A tyrosine on a loop of the target, a VOC family protein from Burkholderiales, lies against two helices of an 80-residue minibinder. The site extends from it across neighbouring strands and loops. All structures and binding changes described here are computed, and none has been checked by measurement.

Target sequence: MAIYDLYGFMPDDIDGAKDVLESALGMQLDARDSYYQGGGYFQWGKTSDEHFLLKRNVDPIDGEPAEPSFPKYKVLFYANDTSRSESLQKMIDEAAKGFVLLRHEDLK

Starting binder: MKEEYDRLTLEVAILLNIVMKRLAGFKDPDYKRKRIGAENAINEVQEIEHDEKNEEIMIARQIPLLKEMRALLIDILISN

Backbone model:
């Protein structure tokens, strides 16, 4: 069961978004840098397992939203390859103020 | 080598930009799996870049992945 969830955070404040998520989920996001993510972003986990990404909604090619369907959410949180989607949603709903579930995909 | 790596990186970023802008028009459920596959491959490339300190080795490891990502993204566009 491989679920891919996308959450949006409207304020253009990735550091604030990071603090809220770390507190709500009880984990620590690692700061990284990547051309594909528009510069600095945060990650927890390895791509072979459940992994989280927190990035700005900015495409490196043209500076427009990386998720064009959700242009008003300036920060994006991806919960990828997870088996605990419902539990994460509950924790985020309860303690990660400002985050909204935008997309839920179940890949089998 | 470095020139091919730079070209592939830009090509993949451009293709992903195009795919993301056209997503609303895609109807085939398989495109979601291919898109997530390409995003996962991007994440793997980023892990190699983060972990591999030798630039020549890092580039050599990334080029085949970049070619695979390019092929997946082109396939999405041709199929939809």
């Amino acid at each position: 069961m491989a679920i891919y969830d996308l959450y949006g955070f409207m304020p253009d404040d990735i550091d604030g978004a990071k603090d809220v998520l770390e507190s709500a989920l009880g984990m620590q996001l690692d700061a990284r840098d990547s051309y594909y993510q528009g510069g600095g972003y945060f990650q927890w986990g390895k791509t072979s397992d459940e992994h989280f990404l927190l990035k700005r909604n900015v495409d490196p090619i043209d500076g427009e939203p990386a998720e064009p369907s959700f242009p008003k959410y300036k920060v994006l949180f991806y919960a990828n390859d997870t088996s605990r989607s419902e539990s994460l949603q509950k924790m985020i709903d309860e303690a990660a103020k400002g985050f909204v579930l935008l997309r839920h995909e179940d890949l089998k | 080598m470095k020139e091919e790596y730079d070209r592939l990186t830009l090509e993949v970023a451009i293709l992903l930009n195009i795919v993301m802008k056209r997503l609303a028009g895609f109807k085939d459920p398989d495109y979601k799996r291919k898109r997530i596959g390409a995003e996962n491959a991007i994440n793997e490339v980023q892990e190699i870049e983060h972990d591999e300190k030798n630039e020549e080795i890092m580039i050599a490891r990334q080029i085949p992945l970049l070619k695979e990502m390019r092929a997946l993204l082109i396939d999405i566009l041709i199929s939809n």

Each variant is compared with the baseline, the best design so far, and its mutations are carried forward only where stated. Mutations always refer to the binder.

E47D/E49Q can be regarded as a predicted upgrade to binding. On helix 2, the shorter Asp47 keeps the glutamate's hydrogen bonds to target Thr47, adding a salt bridge with target Arg32 and a hydrogen bond to target Gln43. Binder Gln49 only grazes target Asp33, so Asp47 is the likelier contributor, although neither mutation is tested alone. Both enter the baseline.

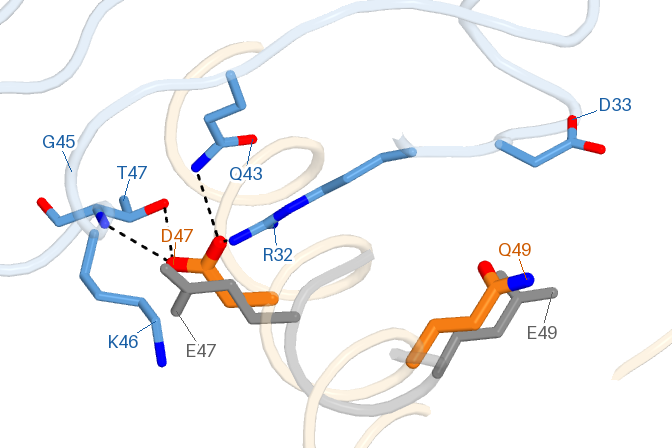
E47D/E49Q near target Arg32, Asp33, Gln43 and Thr47, with old side chains gray, new ones orange and target residues blue. In every panel, a dashed line is a polar contact in that particular model; only those that persist from model to model count as bonds in the text.

Predicted binding strength for L10S is about level with the baseline. Leu10 on helix 1 only brushes target Tyr35 and Ile61, and serine makes no steady contact, suggesting that the leucine adds little to the interface.

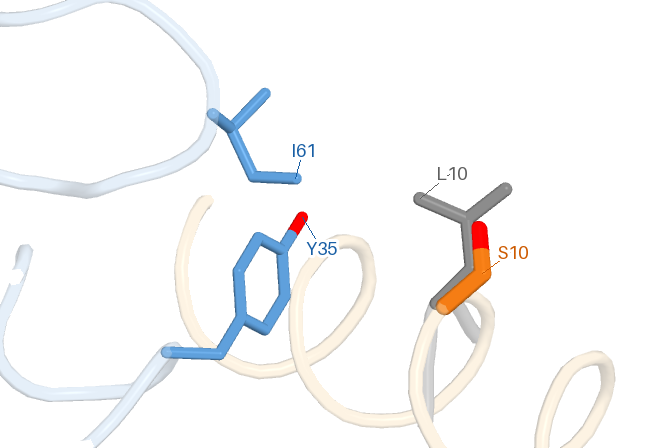
L10S beside target Tyr35 and Ile61.

H50N probably makes little difference to modelled binding. Asparagine at this helix 2 position rests against target Arg32 as histidine does, so the ring appears dispensable.

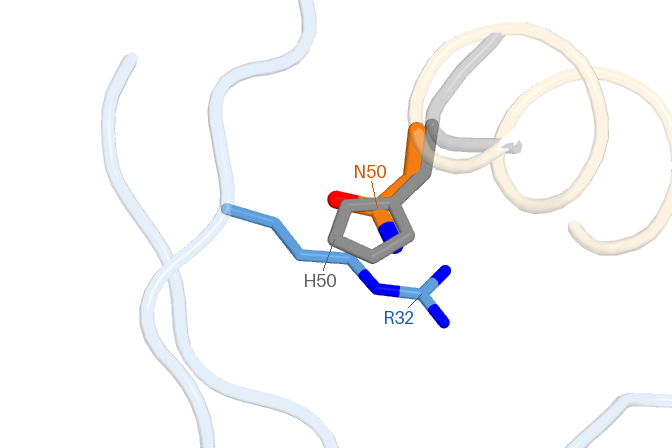
H50N beside target Arg32.

The expectation is that N40Y/L66F weakens binding. Binder Asn40 hydrogen-bonds to and packs against target Tyr4, whereas the bulkier tyrosine lies against target Thr47 instead. On helix 3, Phe66 gains packing with target Tyr36. Losing the Tyr4 contacts is a plausible cause, but the two mutations are not separated.

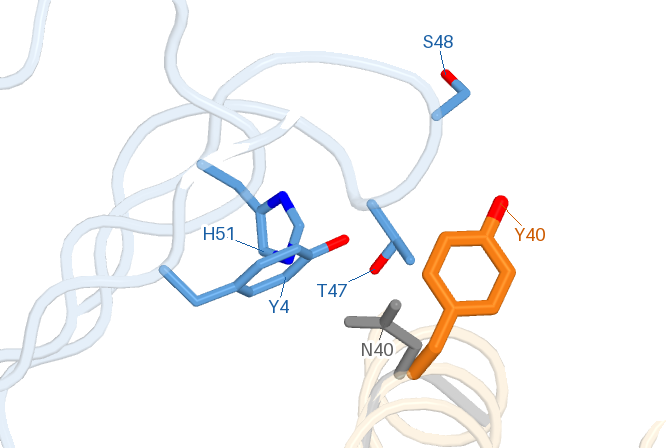
N40Y among target Tyr4, Thr47 and His51.

I36G amounts to a predicted downgrade to binding. Ile36 on helix 2 sits against target Tyr4, Glu105 and Leu107, while glycine scarcely reaches Leu107. The mutation removes nonpolar packing and may also loosen the helix.

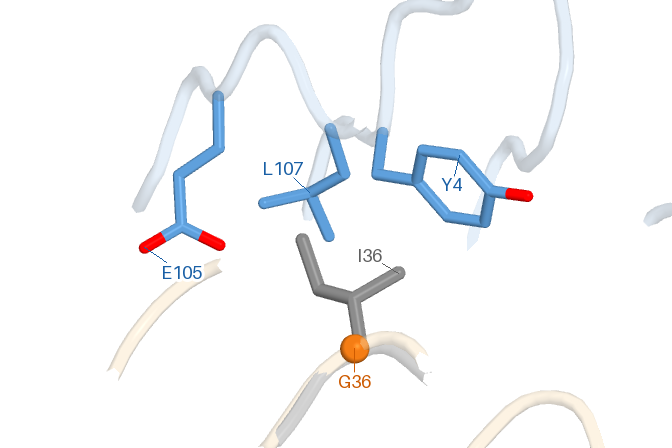
I36G facing target Tyr4, Glu105 and Leu107.

Computed binding strength for K32V is far higher than for the baseline. Lys32 on helix 2 only skims target Glu105 and Leu107, forming no salt bridge, whereas the compact valine packs against Glu105. Binder Gly25 also gains a backbone hydrogen bond to target Ser69, suggesting that this end of the binder seats more closely. Val32 is carried forward.

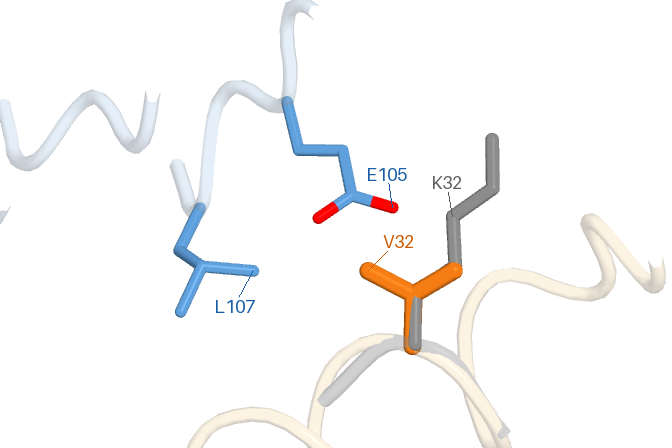
K32V beside target Glu105 and Leu107.

D51I is predicted to impair binding severely. Asp51 on helix 2 forms a salt bridge with target Lys46, and isoleucine offers no lasting contact in its place. Binder Met20 and Asn40 also lose packing, so the charge pair may help position the whole binder.

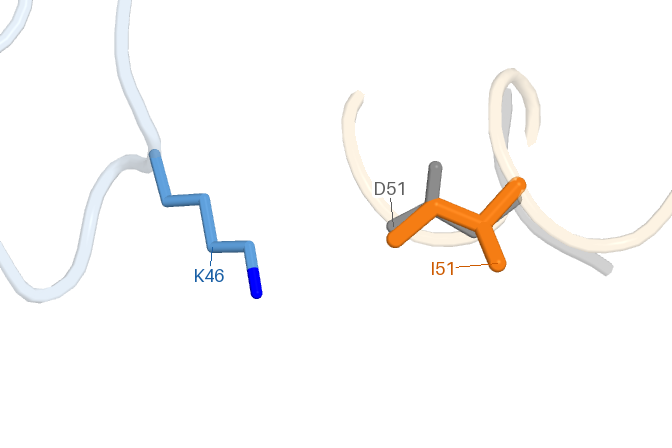
D51I near target Lys46.

I36R/Q49Y is expected to leave binding essentially unchanged. Binder Arg36 retains packing with target Tyr4 and Leu107 and pairs with target Glu105, but the nearby positive charge of target Arg103 may offset that gain. Binder Tyr49 remains marginal to the interface.

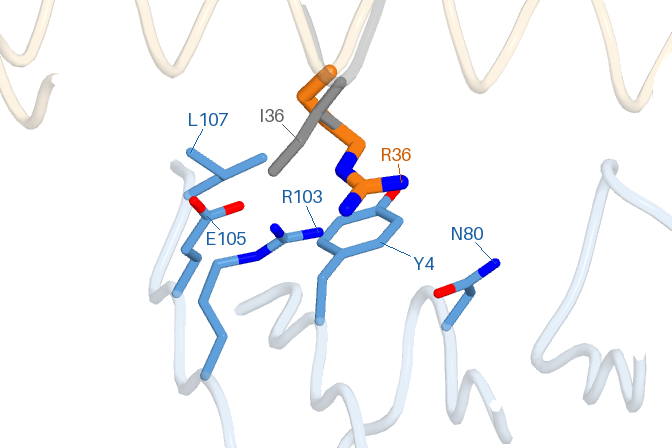
I36R among target Tyr4, Arg103, Glu105 and Leu107.

R35K/E44P represents a large predicted downgrade to binding. In the baseline, binder Arg35 pairs with target Glu105 and binder Glu44 lightly touches target Thr47. The variant cannot be placed reliably on the target, so its contacts are unknown. Proline lacks a backbone amide hydrogen and may disrupt helix 2, although a cost from lysine cannot be excluded.

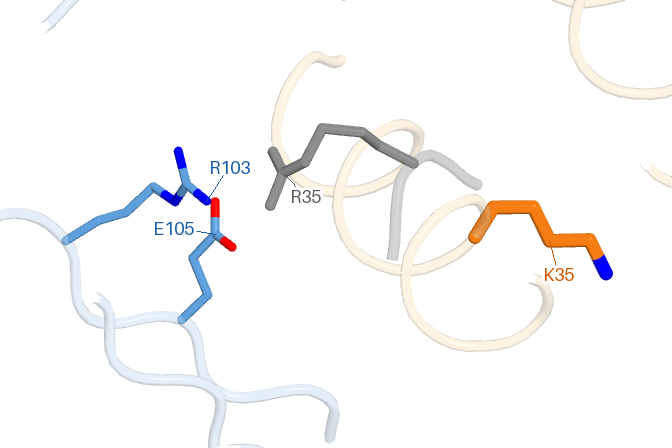
R35K near target Arg103 and Glu105, with the variant laid onto the earlier design's pose.

Predicted binding strength for G25L/N40V is far lower than for the baseline. Leucine in the binder's loop loses the glycine's backbone hydrogen bond to target Ser69, and valine gives up the asparagine's hydrogen bond and packing with target Tyr4. Either loss could contribute.

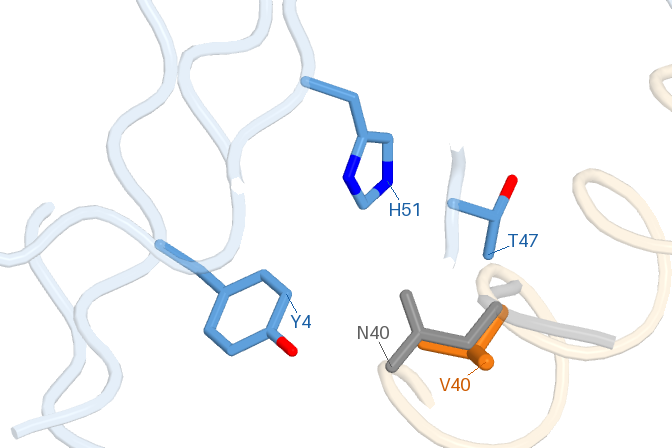
N40V among target Tyr4, Thr47 and His51.

E44N probably has little effect on modelled binding. Both side chains only graze target Thr47 from helix 2, so the negative charge seems unnecessary here.

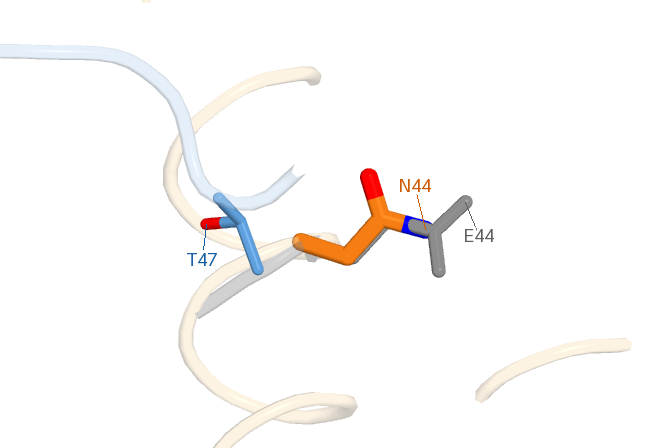
E44N beside target Thr47.

The prediction is that E44D/D47N leaves binding about the same. Binder Asn47 replaces the salt bridge to target Arg32 with a hydrogen bond and still bonds to target Gln43 and Thr47. Binder Asp44 adds a hydrogen bond and packing with target Thr47. The rearranged polar network may compensate for the lost charge pair.

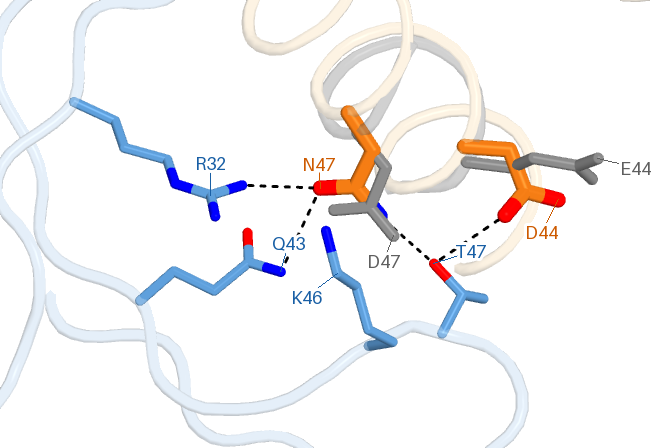
E44D/D47N among target Arg32, Gln43, Lys46 and Thr47.

E44G/H50D is a large downgrade to computed binding. Binder Asp50 gains a salt bridge with target Arg32, but other contacts disappear, including the bridge from binder Lys21 to target Glu64 and the packing of binder Asn40 against target Tyr4. Glycine may destabilize helix 2, though its effect is not isolated.

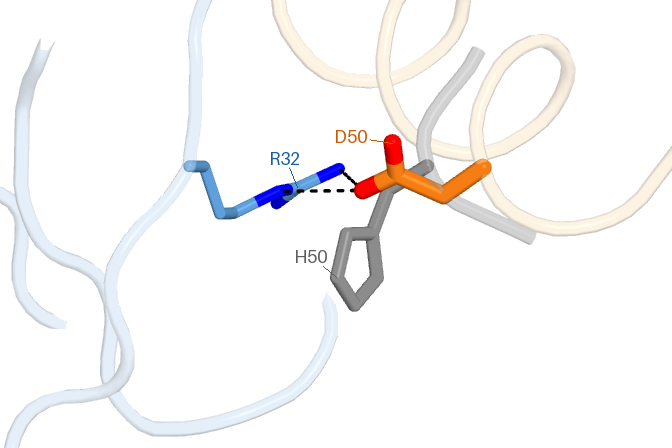
H50D beside target Arg32.

Modelled binding strength for M69A is higher than for the baseline. Met69 on helix 3 hardly reaches target Tyr36, and alanine has no steady target contact. Binder Thr9 gains a backbone hydrogen bond to that tyrosine, while binder Asn43 loses packing with target Leu53. Removing bulk may let the target loop settle, but the contacts do not clearly explain the gain. Ala69 joins the baseline.

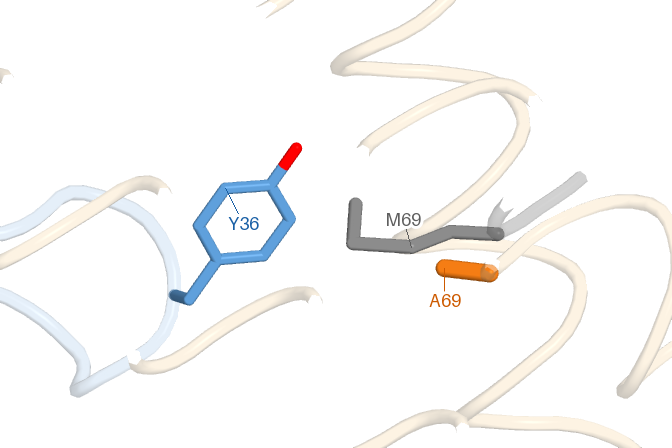
M69A near target Tyr36.

D47W is predicted to impair binding. Tryptophan spreads over target Gln43, Gly45, Thr47, His51 and Leu53 and hydrogen-bonds to the Gly45 backbone. However, the aspartate's bonds to target Arg32, Gln43 and Thr47 vanish, as does the salt bridge from binder Asp51 to target Lys46. Broader packing apparently cannot replace these polar interactions.

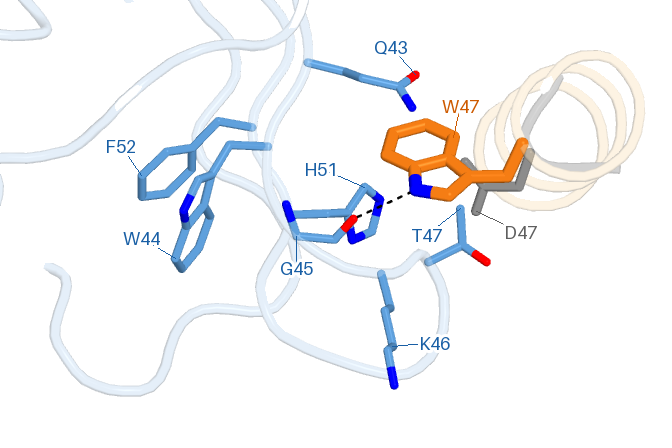
D47W among target Gln43, Gly45, Lys46, Thr47 and His51.

V12L is expected to leave binding much as it is. On helix 1, leucine contacts target Tyr36 as valine does, but binder Thr9 loses its hydrogen bond to that residue and binder Ala13 its packing there. The extra bulk seems to offer no net benefit.

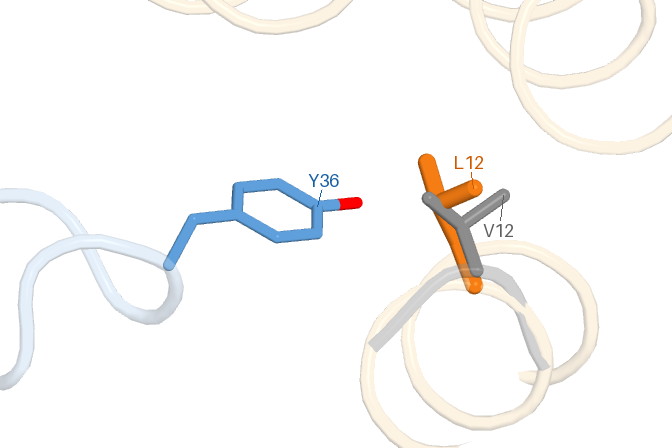
V12L beside target Tyr36.

T9V/A13S can be considered neutral for predicted binding. Binder Val9 still lies against target Tyr35 and Tyr36, without the backbone hydrogen bond, and binder Ser13 retains target Tyr35 and Ile61. Target Tyr36 loses packing with binder positions 12 and 13 but gains it with binder Val45, which may balance the change.

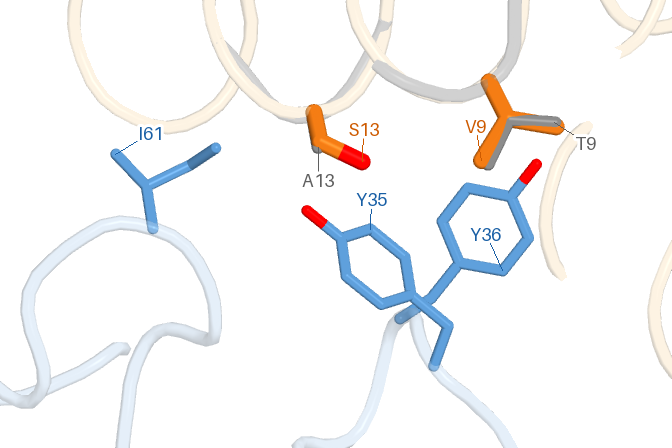
T9V/A13S facing target Tyr35, Tyr36 and Ile61.

Computed binding strength for R35Y/I36Y is lower than for the baseline. The tyrosine at binder position 36 preserves the isoleucine's packing and hydrogen-bonds to target Arg103, while that at position 35 forfeits the salt bridge with target Glu105. Links from binder Lys21 and Gly25 to target Glu64 and Ser69 also break, so the paired rings may shift this end of the binder.

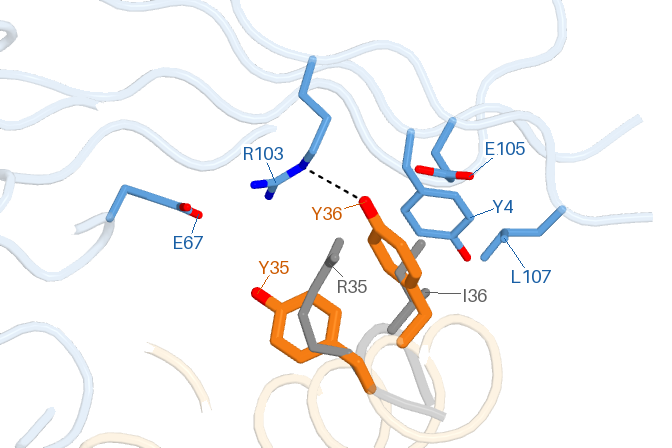
R35Y/I36Y among target Tyr4, Glu67, Arg103, Glu105 and Leu107.

M20K/E68Q probably makes no appreciable difference to predicted binding. Lys20 on helix 1 keeps the methionine's packing against target Pro68 and adds a salt bridge with target Glu67, perhaps offset by the cost of desolvating both charges. Position 68 on helix 3 makes no steady target contact with either side chain.

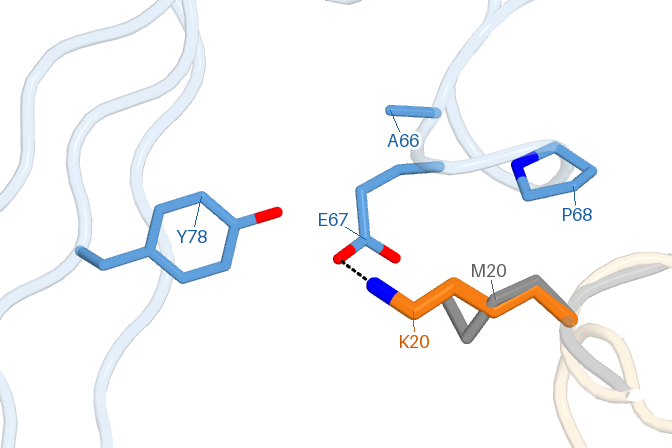
M20K beside target Glu67 and Pro68.

The best design overall carries K32V/E47D/E49Q/M69A. Its interface is modelled with confidence, and it is predicted to bind far better than the starting binder.

Final binder: MKEEYDRLTLEVAILLNIVMKRLAGFKDPDYVRKRIGAENAINEVQDIQHDEKNEEIMIARQIPLLKEARALLIDILISN

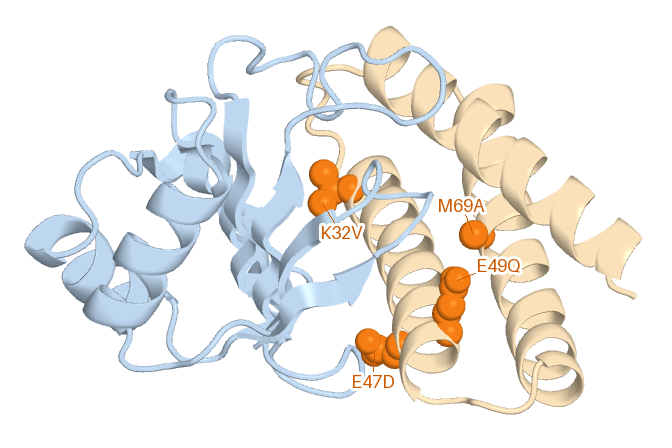
The final complex, with the target pale blue, the binder pale orange and side chains that differ from the start as orange spheres.

The predictions favor a binder that engages this target mainly through two helices. On helix 1, small or moderately sized side chains at positions 9, 12 and 13 cover target Tyr35, Tyr36 and Ile61 and tolerate conservative changes. Binder Asn17 and Lys21, neither varied here, meet the target's acidic loop at Asp59, Asp62 and Glu64.

On helix 2, the predictions favor compact valine at position 32 and a side chain at 36 large enough to pack against target Tyr4 and Leu107. They also favor a short polar residue at 47 for target Arg32, Gln43 and Thr47, and a carboxylate at 51 for target Lys46. On helix 3, alanine is preferred to methionine at 69. Keeping binder Gly25, Arg35 and Asn40 is supported only by double mutations, as is avoiding proline or glycine at 44. Above all, the predictions argue against stripping the side chain from position 36 or trading well-placed hydrogen bonds and salt bridges for hydrophobic bulk.